# Mutating a minibinder against a Peptidase M15C domain-containing protein

The target is a Peptidase M15C domain-containing protein.

Target sequence: MVGSTDCIHKYGEPIPAMERKWLRLWDVPEAINKELPVIPNKIYCNRDLIAPLENAFWNIISNCLQEEIKTWDGCFNIRLKRGGKTWSLHSWAIAIDINAAWNGLGKEPQMSKELVKCFTDAGFDWGGTWTRKDGMHFQLKQI

Starting binder: DKLEIFLEMIQYAEEYIEELEEELEENPDDEQKQYQLADTQKNLKDSIFYYEAIKNGTFKEEWLDDN

Modelled complex:
């Protein structure tokens, strides 16, 4: 599973030089926004996230799961993890949060297997299977 | 040490804001840099808040997430 050390090796520390090199303001295809209006028209994210995330959105649409995406809850956010020793993977914008109100940290996830599969088939790992469950969280499986 | 990390974040954000403001003077319609500036200004405010909370003893670990 990708961790902070892997991100530092590929992208560097989450500082402005990393943003300039790796982050892009992605224009989400209009066809996706029509089907998934909760998704922002533009997402500021790591360029490595764009193709996998677009594929996940198309998987959701193809499987008629549009109503299962209730909220978009973020992507890029430079922040330390609890304990203050390592960066969140959101610091490299290779992770996203959805349906946060129903998927609080440490709580049993409220995500269908079918919705999760849309992301895992597109190259994401899901936080809902972790020892301390984070059901809102999806991150790139590989970078 | 969290205090040192947030201080570094403040310094990086302040420098980046100055750079982005200069670049936007040359190219005011650069939408990506507009996003970067707004996001960095928010990051600066958050970093200052955490820095001050640590200094004055009001910082709460539950403000940070596990992921």
């Amino acid at each position: 599973m990708v961790g902070s050390t892997d991100c530092i090796h590929k992208y560097g520390e989450p500082i402005p030089a990393m943003e300039r090199k790796w982050l892009r303001l992605w224009d989400v295809p209009e066809a996706i926004n029509k089907e998934l209006p909760v998704i922002p028209n533009k997402i500021y994210c790591n360029r490595d996230l764009i193709a996998p995330l677009e594929n996940a959105f198309w998987n959701i649409i193809s499987n008629c799961l549009q109503e299962e995406i209730k909220t978009w809850d973020g992507c890029f956010n430079i922040r330390l993890k609890r304990g203050g020793k390592t960066w969140s993977l959101h610091s490299w914008a290779i992770a996203i949060d959805i349906n946060a109100a129903w998927n609080g940290l440490g709580k049993e996830p409220q995500m269908s297997k079918e919705l999760v599969k849309c992301f895992t088939d597109a190259g994401f790992d899901w936080g809902g299977t972790w020892t301390r469950k984070d059901g809102m969280h999806f991150q790139l499986k590989q970078i | 040490d969290k205090l040192e990390i947030f201080l570094e974040m403040i310094q990086y954000a302040e420098e980046y804001i100055e750079e982005l403001e200069e670049e936007l003077e040359e190219n005011p319609d650069d939408e990506q840099k507009q996003y970067q500036l707004a996001d960095t200004q928010k990051n600066l405010k958050d970093s200052i808040f955490y820095y001050e909370a640590i200094k004055n003893g009001t910082f709460k670990e539950e403000w940070l997430d596990d992921n």

Every structure and binding outcome here comes from prediction, and none has been measured.

## The binder's C-terminal loop

Round 1 makes L64Q in the binder's C-terminal loop. The variant is predicted to lose much of its affinity for the target. L64 lies against target K81 and R82, and its backbone hydrogen-bonds to R82. Q64 keeps only the nonpolar contact with R82, although new backbone bonds form elsewhere in the loop. Lysine and arginine have long hydrocarbon stems, which probably suit leucine better than a polar amide. The starting design remains the current lead.

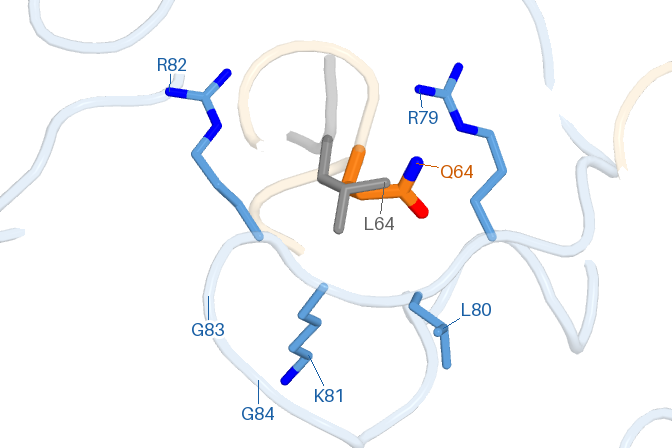
L64Q beside target R79 through G84, with the old side chain in gray, the new one in orange and target residues in blue. These views use one predicted model apiece and draw its polar contacts as dashes; only those that persist from model to model count as bonds in the text.

Round 2 makes D66P in the same loop. For D66P, predicted binding is higher. D66 forms salt bridges with target R82 and R132 and touches L105. Proline gives up the bridges and rests against R82 and L105, while the backbones of binder W63 and L64 gain hydrogen bonds to target R79. The ring may hold the loop in a shape that fits well enough to outweigh the lost charge pairing. This variant becomes the current lead.

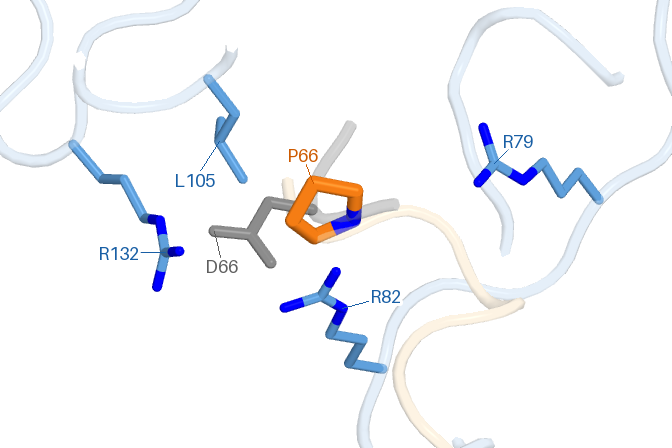
D66P with target R79, R82, L105 and R132.

Round 3 makes D65A, one position earlier. Introduced into the binder, D65A gives a predicted affinity that is severely compromised. Alanine keeps the backbone hydrogen bonds to target L80 and R82 but loses the aspartate's salt bridge to R79 and hydrogen bond to S88. Binder P66 also slips off R82. These losses may contribute in this background, though they do not establish that aspartate is required. The mutation is dropped.

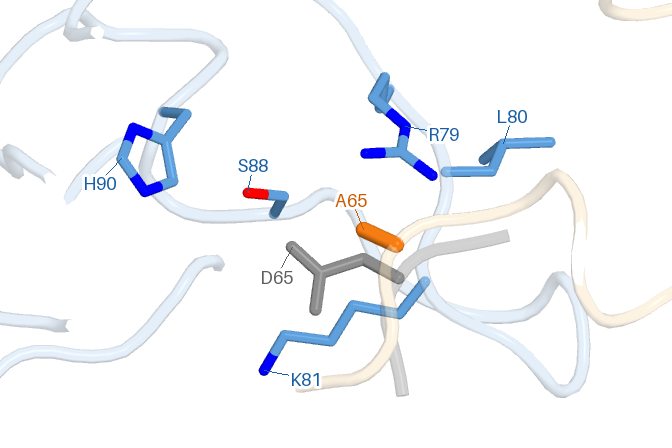
D65A with target R79, L80, K81, S88 and H90.

## The helices and the loop

Round 4 makes F6R in helix 1. With F6R, the binder is predicted to rank far below the current lead. F6 sits against target L80, which arginine only grazes, and binder K2 loses its contact with target G84. An exposed leucine probably needs a hydrophobic partner, and a flexible, charged side chain covers it poorly. F6 stays.

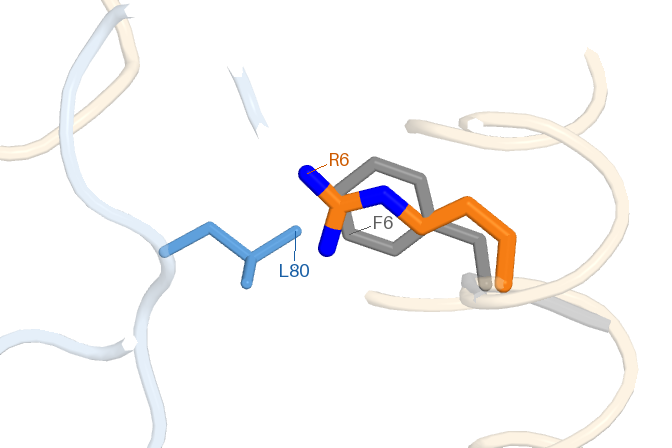
F6R with target L80.

Round 5 combines E31Q and D39I in helix 2 with N67D at the C-terminus. The variant is expected to lose a great deal of affinity. At binder position 31, a salt bridge to target K42 becomes a hydrogen bond. I39 keeps the contact with target F76 and adds Y44. D67 loses the asparagine's hydrogen bonds to target K81 and D134 and hardly reaches W130. Weaker pairing with K42 or repulsion from D134 could each matter, but their effects cannot be separated. None of the three is kept.

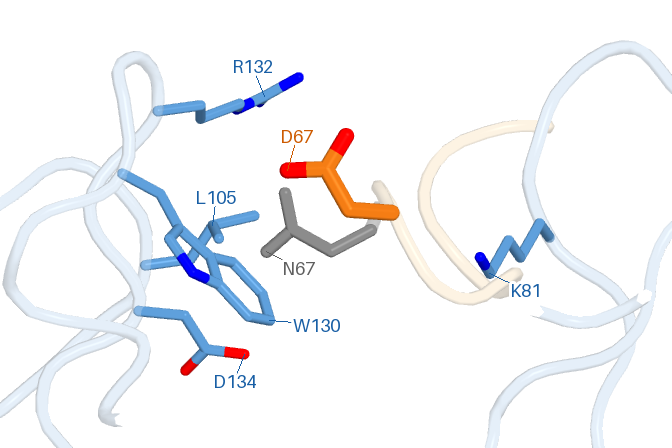
N67D with target K81, L105, W130, R132 and D134.

Round 6 combines K2L and Y12E in helix 1 with E62G in the loop. For this set, predicted binding is much lower. L2 still meets target G84, and E12 keeps target P16 but loses I15. G62 loses the backbone hydrogen bond to target R82, perhaps because glycine loosens the loop. The salt bridge from binder E23 to target R20 also disappears. No single mutation can be blamed, and the current lead stands.

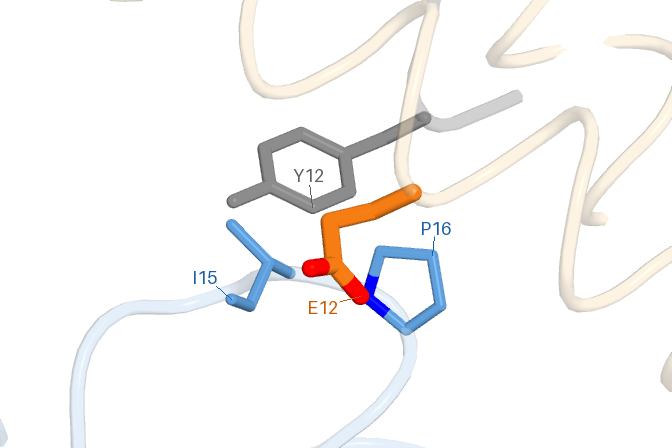
Y12E with target I15 and P16.

Round 7 makes E19W in the binder's helix 1. The mutation gives a predicted affinity that is badly compromised. Binder E19 forms a salt bridge with target R20, which a bulky, neutral indole cannot replace. The variant has no reliable modelled pose, so lost charge pairing and crowding are only possible explanations. Glutamate stays.

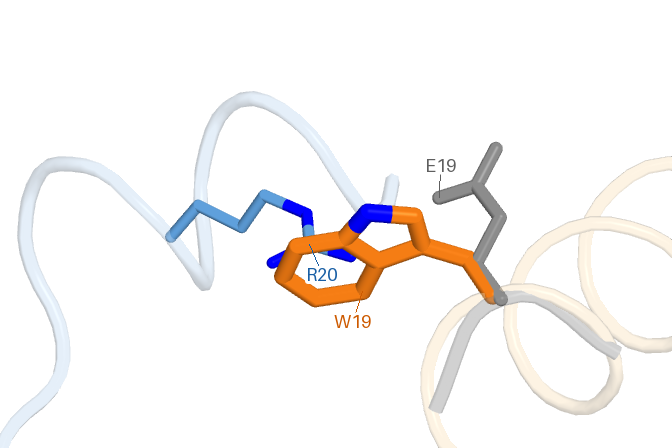
E19W laid onto the earlier design's pose, with target R20.

Round 8 combines Q32D in helix 2 with E61N and P66Y in the loop. With these, the binder is expected to rank far below the current lead. In the lead, Q32 hydrogen-bonds to the backbone of target L25, E61 engages target R82 and the G83 backbone, and P66 touches R82 and L105. The mutations shorten the first two side chains and remove proline's restraint. The variant cannot be placed on the target with confidence, so the cause stays open. All three are discarded.

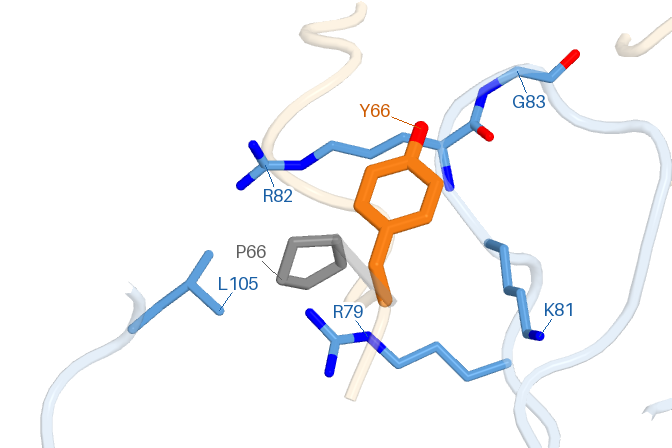
P66Y laid onto the earlier design's pose, with target R79, K81, R82, G83 and L105.

Round 9 pairs Y12N and E21K, both in helix 1. The variant is predicted to gain affinity. N12 keeps the tyrosine's contact with target P16 and gives up I15, while binder position 21 has no consistent target contact before or after. The contacts do not explain the gain, and neither mutation can take sole credit. An aromatic ring at position 12 does appear dispensable. Both mutations enter the current lead.

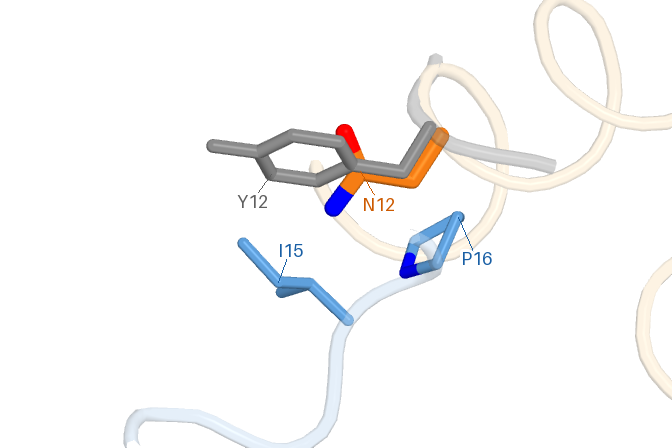
Y12N with target I15 and P16.

## Around target R79, R82 and R20

Round 10 makes D65A again, now alongside N12 and K21. For D65A, predicted binding is steady. As in round 3, alanine loses the links to target R79 and S88 that need a carboxylate, keeps the backbone bonds to L80 and R82, and leaves binder P66 off R82. Such similar contacts do not explain the different outcomes. The aspartate's value seems to depend on the rest of the binder. The current lead keeps D65.

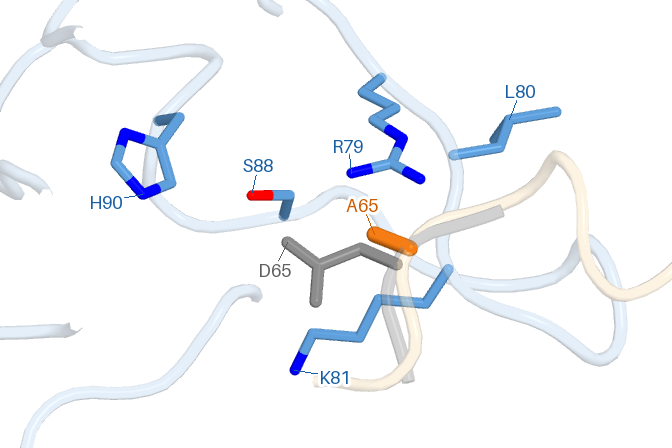
D65A with target R79, L80, K81, S88 and H90.

Round 11 makes E62Y in the loop. Introduced into the binder, it gives a sharply reduced predicted affinity. The backbone hydrogen bond to target R82 survives. Over in helix 2, binder Q32 loses its nonpolar contacts with target R24 and L25 and gains a bond to the L23 backbone. Removing an acid near a basic target loop may be costly, but the local contacts show no clear cause. E62 stays.

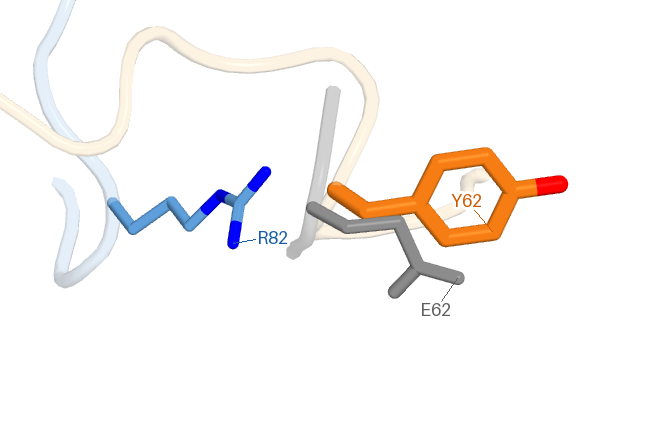
E62Y with target R82.

Round 12 makes E23A in helix 1. With E23A, the binder is predicted to rank alongside the current lead. The salt bridge to target R20 goes, and alanine makes no lasting contact. That bridge appears expendable, perhaps because binder E19 also pairs with R20. The current lead is unchanged.

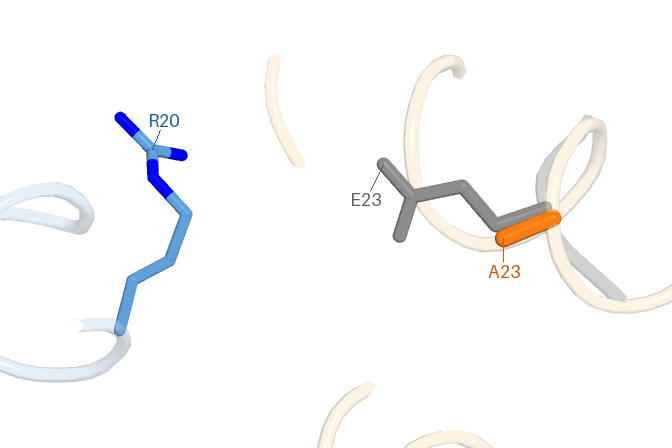
E23A with target R20.

Round 13 pairs D39H in helix 2 with D65A in the loop. The variant is expected to keep the affinity of the current lead. H39 holds the contact with target F76 and removes a negative charge close to target E19, while binder Y35 loses target Y44. A65 again trades its polar side-chain links for contact with the stems of target R79 and K81. Since D65A alone is neutral in this background, relieving the repulsion seems to bring little net benefit. Neither is adopted.

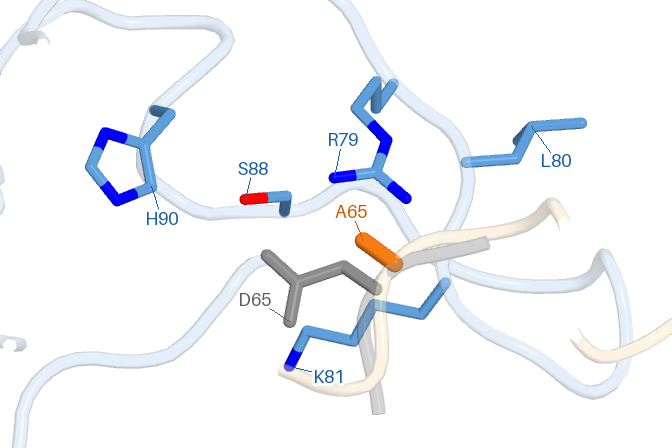
D65A with target R79, L80, K81, S88 and H90.

## Helix 1 and the flanking contacts

Round 14 combines K2Y and Y16F in helix 1 with D65A in the loop. For this set, predicted binding is higher. K2 touches only target G84, whereas Y2 spreads across L80, G83 and G84 and hydrogen-bonds to the G83 backbone. Glycines leave backbone exposed, which suits a flat ring with a hydroxyl. F16 keeps the tyrosine's contacts with target P16 and R20, and A65 behaves as before. Because D65A alone is neutral here, the gain probably comes from helix 1. Y2 is the more visible candidate, but it is not isolated from F16. All three join the current lead.

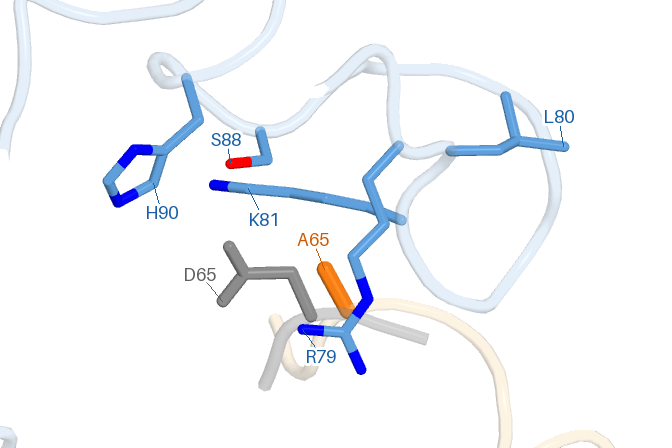
D65A with target R79, L80, K81, S88 and H90.

Round 15 makes E31P in helix 2. The mutation leaves predicted affinity heavily compromised. Binder E31 forms a salt bridge with target K42, despite lying near the like-charged D27. Proline removes that bridge and, lacking a backbone NH, may disturb the helix. No dependable pose emerges to distinguish these explanations. E31 stays.

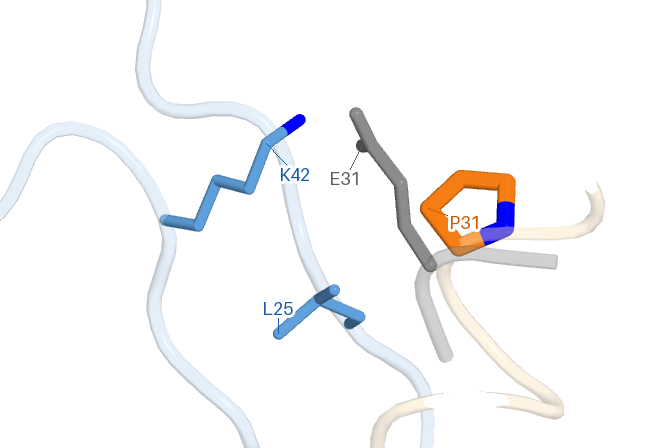
E31P with target L25 and K42.

Round 16 combines E23Q in helix 1, Q32S in helix 2 and L64F in the loop. With these, the binder is predicted to fall far below the current lead. Its placement is too uncertain to assign new contacts. E23Q removes the charge facing target R20, but round 12 suggests that is tolerable. Suspicion falls more on serine, which may not reach target R24 and L25, and phenylalanine, which may crowd the leucine's site against target L80, K81 and R82. None is kept.

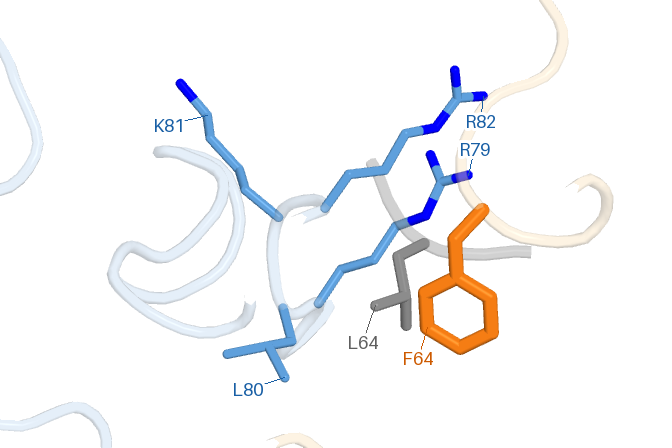
L64F laid onto the earlier design's pose, with target R79, L80, K81 and R82.

Round 17 combines F6Y in helix 1 with E61D and A65W in the loop. The variant is predicted to lose affinity. Y6 still covers target L80. The shorter D61 touches target R82 but loses the hydrogen bonds to R82 and G83. W65 reaches target L105 but gives up K81 and the backbone bond to L80. Binder E62 and W63 also lose backbone bonds, while N67 gains others. A displaced loop is a plausible cause, though no mutation is isolated. The current lead stands.

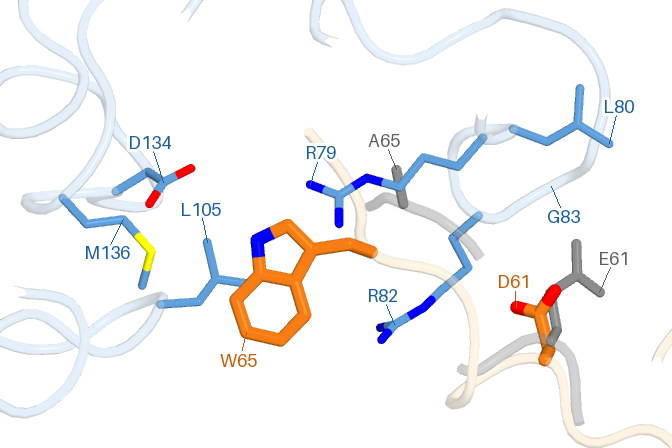
A65W and E61D with target R79, L80, R82, G83, L105, D134 and M136.

Round 18 combines I5V and F16R in helix 1 with E61N in the loop. For this set, predicted binding is far lower. V5 keeps target L80 and W87 but loses G84. R16 still touches target P16 and R20, but sets a positive charge beside R20, whose bridge to binder E23 disappears. N61 loses the hydrogen bonds to target R82 and G83. Any of these could contribute, and all three mutations are dropped.

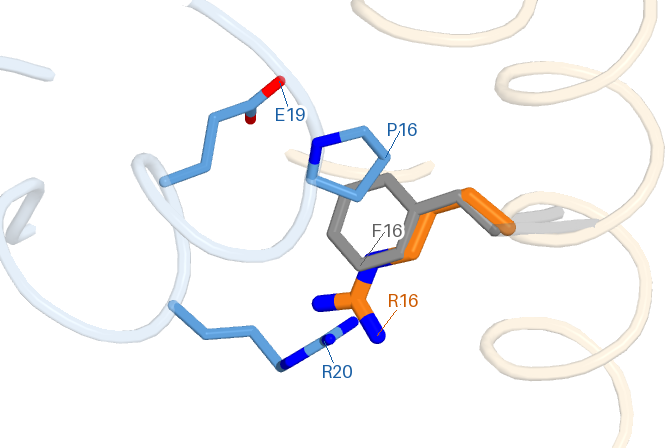
F16R with target P16, E19 and R20.

## What this target wants from a binder

The best design overall comes from round 14 and carries K2Y, Y12N, Y16F, E21K, D65A and D66P. Its modelled interface is confident, and it is predicted to bind far better than the starting design.

Final binder: DYLEIFLEMIQNAEEFIEELKEELEENPDDEQKQYQLADTQKNLKDSIFYYEAIKNGTFKEEWLAPN

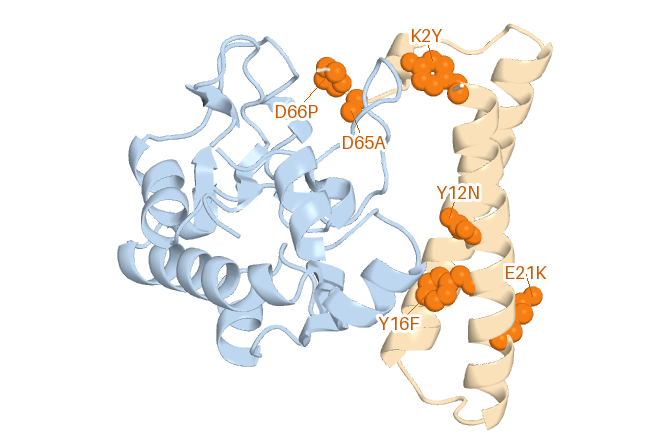
The final complex, with the target in pale blue, the binder in pale orange and the side chains that differ from the start as orange spheres.

In helix 1, the predictions favor hydrophobic cover for target L80, G84 and W87, supplied by binder Y2, I5, F6 and M9. Further along, they favor an uncharged ring at binder position 16 against target P16 and R20, and glutamate at position 19 to pair with R20. Position 12 accepts a small amide, and the charge at position 23 is optional.

In helix 2, the favored design pairs binder E31 with target K42 and keeps the long amide of Q32 at the L25 backbone, although Q32 is only changed in combinations. Binder Y35 and Q36 meet target Y44 but are never varied.

In the C-terminal loop, the predictions favor backbone hydrogen bonding along target R79 to R82, with leucine at binder position 64 and proline at 66. They also favor keeping E62 and, less certainly, E61. Alanine can serve at position 65, depending on the background.

The single mutations to avoid, by these predictions, are arginine at binder position 6, tryptophan at 19, proline at 31, tyrosine at 62 and glutamine at 64. Combinations that shorten E61 or put bulky rings at positions 64 to 66 also fare poorly, with the blame less certain.